# Nanobody recognition of a bacterial DUF2442 domain

The surface covered by the nanobody consisted mainly of β-strands and adjoining loops, where accessible backbone and asparagine side chains lay beside leucines, isoleucines and lysines. It belonged to a bacterial DUF2442 domain-containing protein.

Target sequence: MFYKIKNVNLLSEYNLLIEFQNNVKKIYDVKPLIEKYSSFKDLINIKGLFKQVKIDKGGYGISWNDNIDLSCNTLWNEGRLI

Starting nanobody: QWQLVESGGGLVQAGGSLRLSCTASGFTFSLFIMGWYRQTAGNEREWVAFIFSNGNTIYADSVKGRFTISRDNAKNTVYLQMNSLKPEDTAVYYCAALPPGNGEVLTPDDYYWGQGTPVTVSS

In silico complex, binder last:
């Protein structure tokens, strides 16, 4: 079973469409994290930062910068199945 | 040279219905995720609904239960059935085609976009 990240599409309003290597797709809403964690508030406060997300080497997560990231395990366990 | 052409927009009373269509050409329609976005004055485009190549659908919370997205791969056409329309649904509606993934992050700047079809819902 593979849950490494294969592709990400940025929707709007801080939602991510995540496709995993096993072809499962999930929607992940980043807004609750923005409300809860001060480091994630930068995604709203820094213009353009949300769009700068990259898939981490090997597909084990996504990162916006050195301070803001999410693991593939978090995206798998907490994402909404499509 | 791909093309997306929307139609079906117009003026409708609150509580009414409209059906939007978007006809595609220039790419393999059946492989793309198709969707609808909308944009109100002074705001960024927001997603409304997507339909995946396998037929599964997702909806924004604000339209769930009222809007239905569907596709006809034989006609290269995606539809948005909008029921129980509210004044807050007033927007320009855009057809979007999301290219198959290539191992990178794709943003709305990478999507194929139609020119938009205006919808006005009067109270």
């Amino acid at each position: 079973m593979f849950y490494k990240i294969k592709n990400v599409n940025l929707l709007s309003e801080y939602n991510l469409l995540i496709e995993f290597q096993n072809n499962v797709k999930k929607i992940y809403d980043v807004k609750p994290l923005i409300e809860k964690y001060s480091s994630f508030k930068d995604l709203i406060n820094i213009k353009g930062l949300f769009k700068q997300v990259k898939i981490d080497k090997g597909g084990y997560g996504i990162s916006w910068n050195d301070n803001i990231d999410l693991s593939c395990n978090t995206l798998w366990n907490e994402g909404r199945l499509i | 040279q791909w093309q997306l052409v929307e139609s079906g927009g117009g003026l409708v009373q609150a509580g009414g219905s409209l059906r939007l269509s978007c006809t595609a050409s220039g790419f393999t329609f059946s492989l793309f995720i198709m969707g609808w976005y909308r944009q109100t004055a002074g705001n960024e485009r927001e997603w409304v609904a997507f339909i995946f190549s396998n037929g599964n659908t997702i909806y924004a919370d604000s339209v769930k239960g009222r809007f239905t997205i569907s596709r006809d791969n034989a006609k290269n056409t995606v539809y948005l059935q909008m029921n129980s329309l509210k004044p807050e649904d007033t927007a320009v509606y855009y057809c979007a085609a999301l290219p198959p993934g290539n191992g990178e992050v794709l943003t709305p700047d990478d999507y194929y976009w139609g020119q938009g079809t205006p919808v006005t819902v009067s109270s």

Residues are numbered sequentially along each chain, without an antibody numbering scheme. All structures and changes in binding came from computation, not measurement.

In the starting model, the binder's CDR3 followed the target strand from Asn7 to Leu10, while its CDR2 and framework Trp47 covered a patch that included target Leu11, Leu17, Ile27 and Ile82. Each candidate was made from the best design so far, called the working design.

## 1. V105M/T107L

Against the working design, the V105M/T107L variant lost heavily on predicted affinity. Binder Val105 had nestled among target Val8, Leu10, Val53, Lys54 and Ile55, and its CDR3 neighbour Thr107 had also met Leu10. The mutant could not be placed reliably on the target. Larger side chains may have overfilled this region, but neither mutation was tested alone.

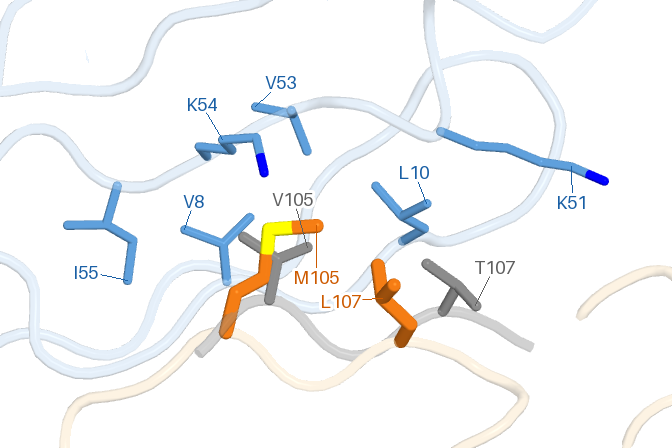
V105M/T107L near target Val8, Leu10 and Ile55, with old side chains gray, new ones orange and target residues blue. The close-ups each come from a single predicted structure, whose polar contacts are dashed; some don't hold up in repeat predictions, and the text doesn't count them.

## 2. L98T

Once mutated by L98T, the binder was expected to hold the target more strongly. At this CDR3 position, leucine and threonine both only grazed target Asn9. Elsewhere, binder Leu106 settled against that asparagine, while binder Ile58 left target Ile82. These small shifts did not clearly explain the gain. The candidate became the working design.

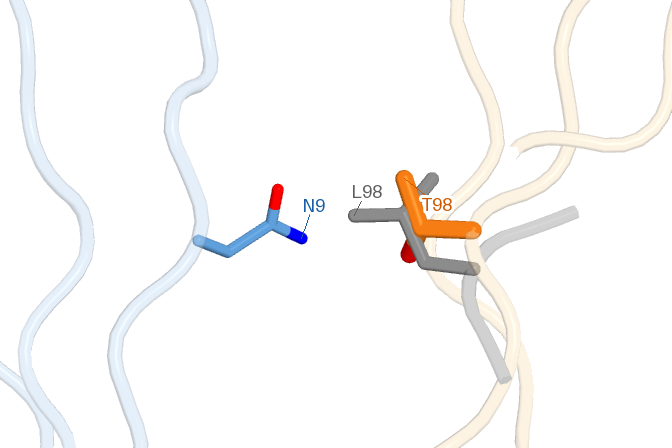
L98T beside target Asn9.

## 3. F52D/L106F

For F52D/L106F, predicted binding deteriorated sharply. In CDR2, Phe52 had rested on target Leu17 and Ile82, whereas Asp52 formed a salt bridge with target Lys25. In CDR3, Phe106 kept leucine's backbone hydrogen bonds to target Val8 and Leu10 and its contact with Asn9. This candidate alone could not apportion the loss, and it was discarded.

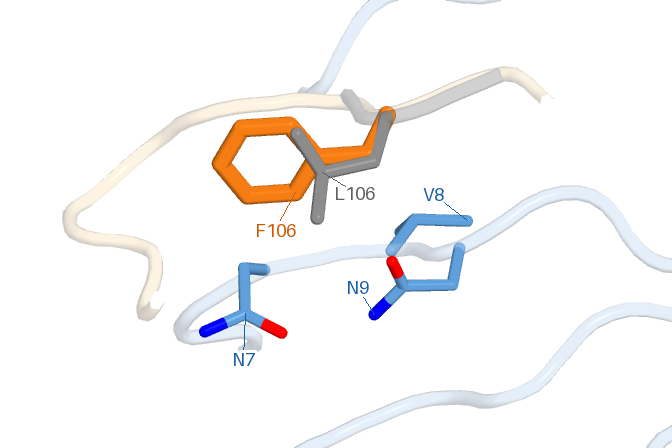
L106F beside target Asn7, Val8 and Asn9.

## 4. F52D

In the model, F52D alone looked like a much worse binder than the working design. Binder Asp52 gave up the ring's contacts with target Leu17 and Ile82 and scarcely reached Lys25. Nonpolar contact had apparently been traded for a poorly paired charge, which new packing by binder Trp47 and Ile58 did not offset. Phe52 was retained.

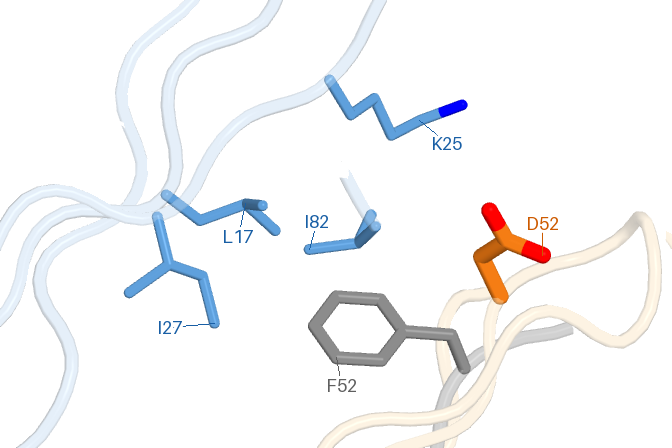
F52D among target Leu17, Lys25, Ile27 and Ile82.

## 5. L106F

With L106F alone, the prediction was for far less avid binding. The ring preserved leucine's contacts with target Val8, Asn9 and Leu10. Nearby, binder Glu104 gained a backbone hydrogen bond to target Val8, and binder Gly103 lost its bond to target Asn7. The loop seemed to have adjusted, although this hardly explained so large a penalty. Leu106 stayed.

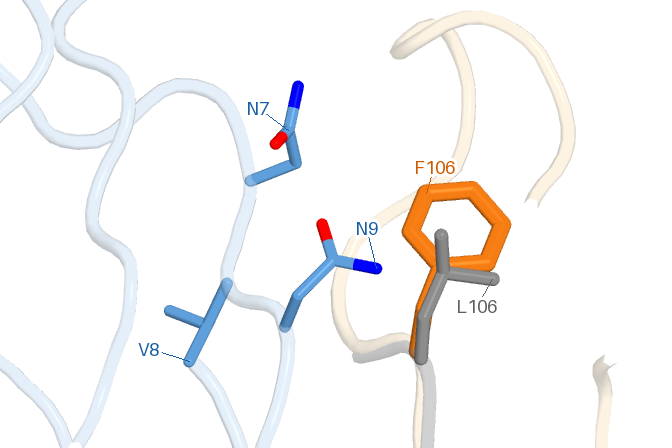
L106F with target Asn7, Val8 and Asn9.

## 6. N102E/Y111A

The modelled interaction of N102E/Y111A lost much of the working design's strength. In CDR3, Asn102 had made a backbone hydrogen bond with target Asn7. Binder Tyr111 had lain against target Asn9, hydrogen-bonding to it and to the Leu10 backbone. No dependable arrangement emerged for the mutant, which was dropped. Removal of the tyrosine was a plausible cause, though N102E could have contributed.

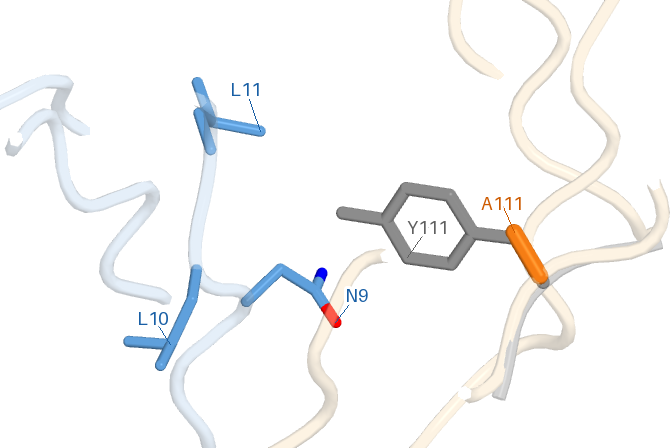
Y111A near target Asn9, Leu10 and Leu11.

## 7. F52D/Y111A

Against the working design, F52D/Y111A fell far behind on computed affinity. Binder Asp52 paired with target Lys25 in place of the ring's nonpolar contacts, while binder Ala111 made no lasting contact. Alanine could supply neither tyrosine's broad face nor its hydroxyl. However, F52D was already costly in this background, so the tyrosine's share remained uncertain. Neither mutation was kept.

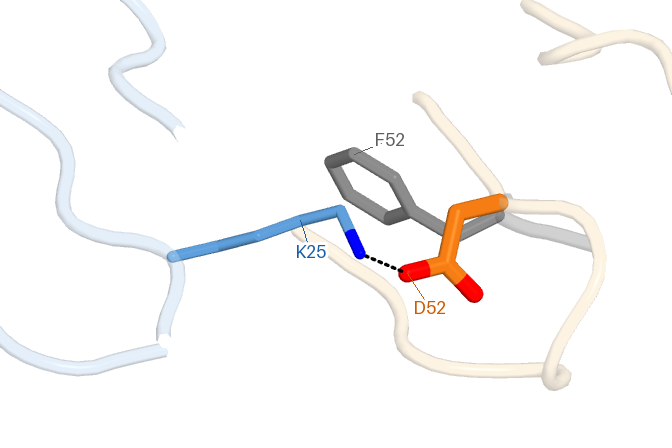
F52D near target Lys25, with the old binder laid onto the new pose.

## 8. F52D/T98L

Given F52D/T98L, the binder was predicted to bind more strongly. Its Asp52 formed a salt bridge with target Lys25, its restored Leu98 pressed against target Asn9, and its Trp47 reached target Ile27.

This candidate differed from candidate 4 only at binder position 98, so the two positions appeared coupled: threonine was favoured alongside Phe52, and leucine alongside Asp52. The salt bridge alone was an insufficient explanation, since candidates 3 and 7 also had it. The new working design amounted to the starting sequence plus F52D.

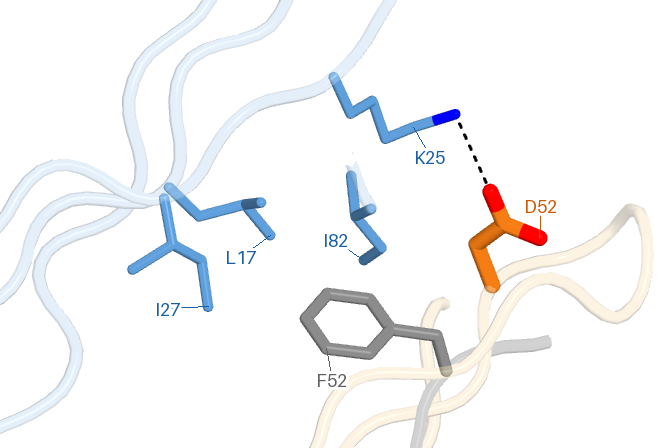
F52D with target Leu17, Lys25, Ile27 and Ile82.

## 9. E104V

For E104V, binding was computed to deteriorate greatly. Glu104 in CDR3 had only brushed target Asn7, Val8 and Ile55, and valine merely skimmed Val8. Binder Thr107 even gained contact with target Leu10, so the contacts did not explain the loss. A β-branched residue may have disfavoured the loop's bound shape. Glu104 remained.

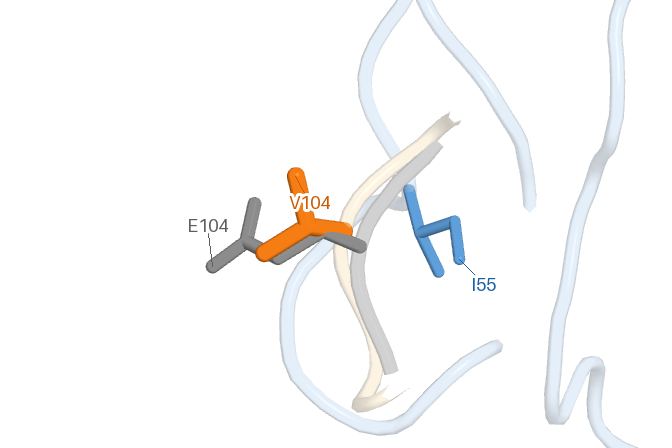
E104V near target Ile55.

## 10. N56D/E104M

The N56D/E104M variant looked, by prediction, like a worse binder than the working design. In CDR2, Asp56 lost asparagine's faint contact with target Ile82, while binder Met104 remained as peripheral as glutamate. Binder Trp47 also left target Ile27, possibly accounting for some of the decline. The mutations were not separated, and both were set aside.

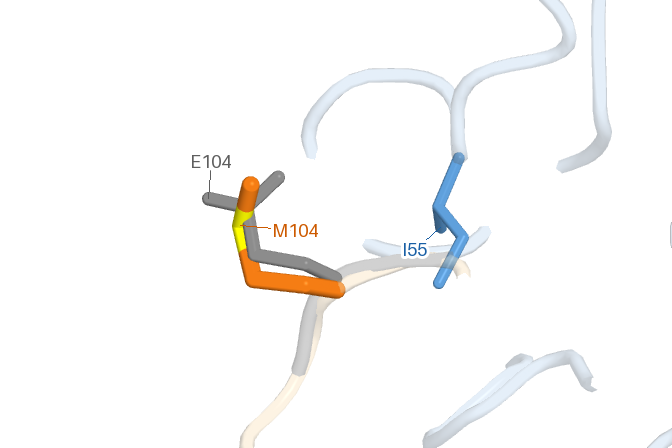
E104M near target Ile55.

## 11. I58Y/N102S

With I58Y/N102S, the binder was expected to engage the target much less avidly. Ile58 in CDR2 had fitted against target Ile27, Arg80 and Ile82; tyrosine exchanged the Arg80 contact for Lys25. Binder Ser102 gained a backbone hydrogen bond with target Asn7, which asparagine had only brushed. The ring may have suited the patch less well than compact isoleucine, but its effect was not isolated. The working design stood.

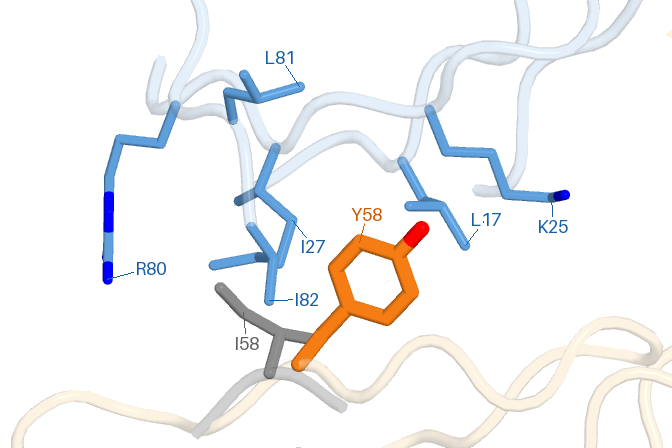
I58Y among target Lys25, Ile27, Arg80 and Ile82.

## 12. L106V/Y111W

The predicted interaction of L106V/Y111W weakened severely against the working design. Binder Val106 preserved the backbone bonds to target Val8 and Leu10. Binder Trp111 lay on target Leu10 and Leu11 but lacked tyrosine's hydrogen bonds to Asn9 and the Leu10 backbone, and binder Trp47 lost its hold on Leu11. Aromatic bulk perhaps could not replace a well-placed hydroxyl, although valine may also have hurt. The pair was rejected.

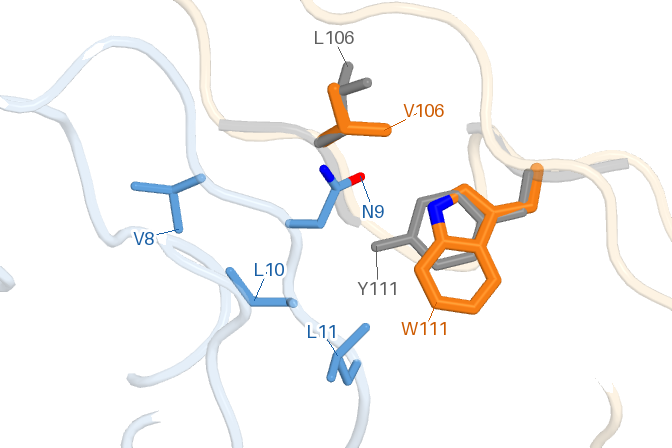
L106V/Y111W along target Val8, Asn9, Leu10 and Leu11.

## 13. I58F/P108F

Against the working design, I58F/P108F lost by a wide margin on predicted affinity. Binder Phe58 kept target Ile27 and Ile82 but exchanged Arg80 for Leu17. In CDR3, Phe108 met target Leu11, whereas proline had met Leu10. Binder Glu44 also approached the like-charged target Glu13. Added bulk, lost proline rigidity or repulsion could each have mattered, and the candidate was abandoned.

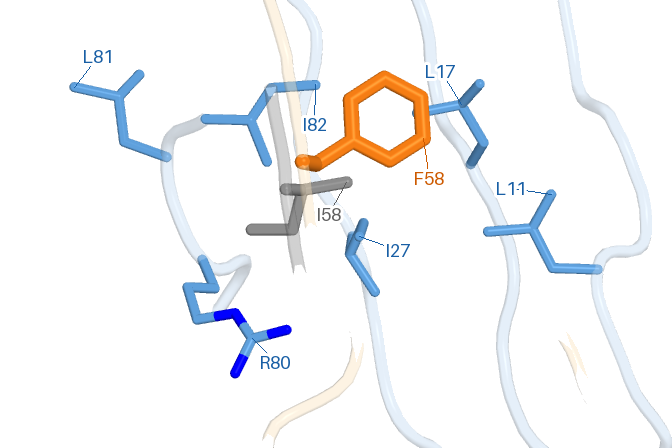
I58F among target Leu17, Ile27, Arg80 and Ile82.

## 14. G103N

Mutated by G103N, the binder was predicted to bind about as strongly as before. This CDR3 position exchanged a backbone hydrogen bond with target Asn7 for one with Lys6, and binder Glu104 bonded to the backbone of target Val8. The loop apparently accommodated a side chain here without net benefit. Gly103 stayed in the working design.

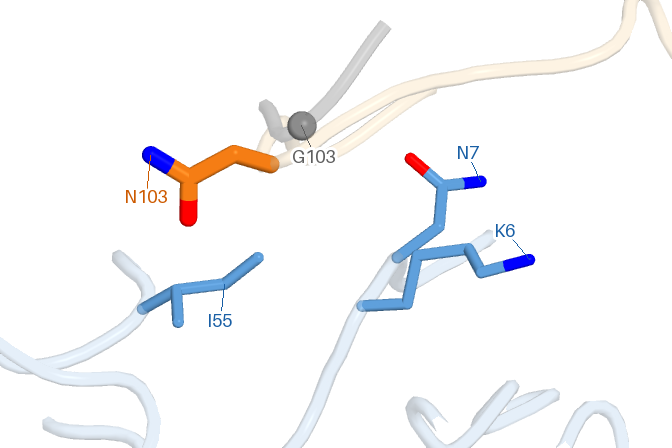
G103N near target Lys6, Asn7 and Ile55.

## 15. F32Y/L106F

For F32Y/L106F, predicted binding improved. Binder Phe106 retained the backbone bonds to target Val8 and Leu10 and added packing against Asn7 and Asn9, whose flat amides can suit an aromatic ring. Position 32 in CDR1 made no persistent target contact before or after. Binder Ile33, Phe50 and Asn102 gained contacts with target Leu17, Ile27 and Lys6, respectively, while binder Gly103 lost its bond to target Asn7.

L106F had fared badly in candidates 3 and 5, both carrying Phe32 and Thr98. Its value may therefore have depended on its surroundings, or F32Y may have helped indirectly. Both mutations were carried forward.

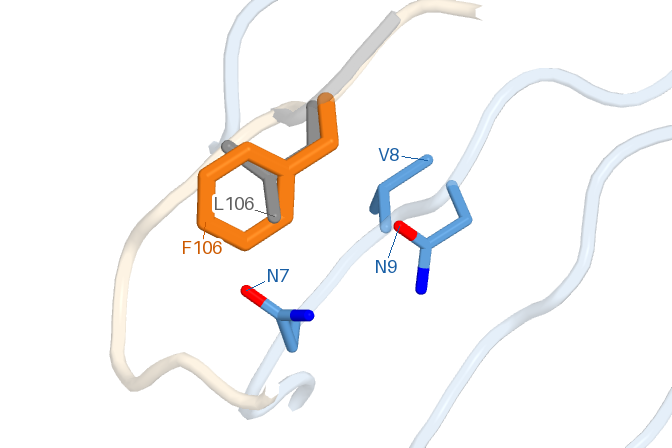
L106F alongside target Asn7, Val8 and Asn9.

## 16. L98R/P99A

The computed interaction of L98R/P99A lost strength against the working design. Binder Arg98 stayed against target Asn9, adding a hydrogen bond to it and a salt bridge with target Glu19. However, binder Ala99 lost proline's light contact with target Asn7 and Asn9, and binder Ile33 left target Leu17 and Lys25. Lost packing or a looser CDR3 may have outweighed the polar gains. The pair was not adopted.

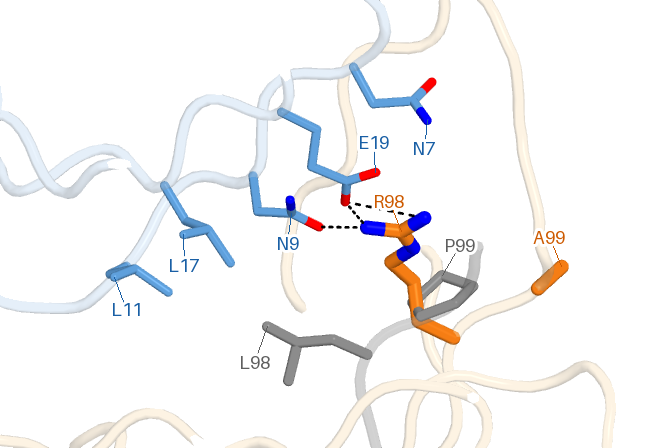
L98R/P99A near target Asn7, Asn9, Leu17 and Glu19.

## The final design and the target's preferences

The best design was candidate 15, which carried F32Y/F52D/L106F and was predicted to bind far better than the starting nanobody.

Final sequence: QWQLVESGGGLVQAGGSLRLSCTASGFTFSLYIMGWYRQTAGNEREWVAFIDSNGNTIYADSVKGRFTISRDNAKNTVYLQMNSLKPEDTAVYYCAALPPGNGEVFTPDDYYWGQGTPVTVSS

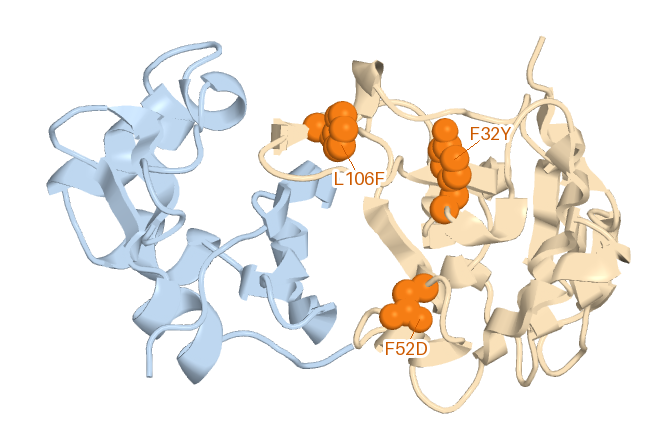
The final complex, with the target pale blue, the binder pale orange and side chains that differ from the start as orange spheres.

The predictions favoured a CDR3 paired with the target strand, with the backbone of position 106 bonded to target Val8 and Leu10. Around it, the preferred binder kept compact, nonpolar Val105, rigid Pro108, and Tyr111 hydrogen-bonded to the target backbone. Glutamate was preferred to valine at binder position 104 despite scant contact, while position 103 tolerated asparagine.

On the adjoining patch, the favoured designs placed aromatic Trp47 and Phe50 over target Leu11 and Ile27, with aliphatic Ile58 alongside. Other preferences were conditional. Binder Asp52, opposite target Lys25, was favoured with Leu98 but not Thr98, and Phe106 only in a design that also carried Tyr32 and Leu98.

The predictions disfavoured candidates that enlarged binder positions 105 and 107, put rings at 58 or 108, replaced Tyr111, or combined Arg98 with Ala99. Those warnings all came from paired mutations, so they apply most securely to the combinations tried.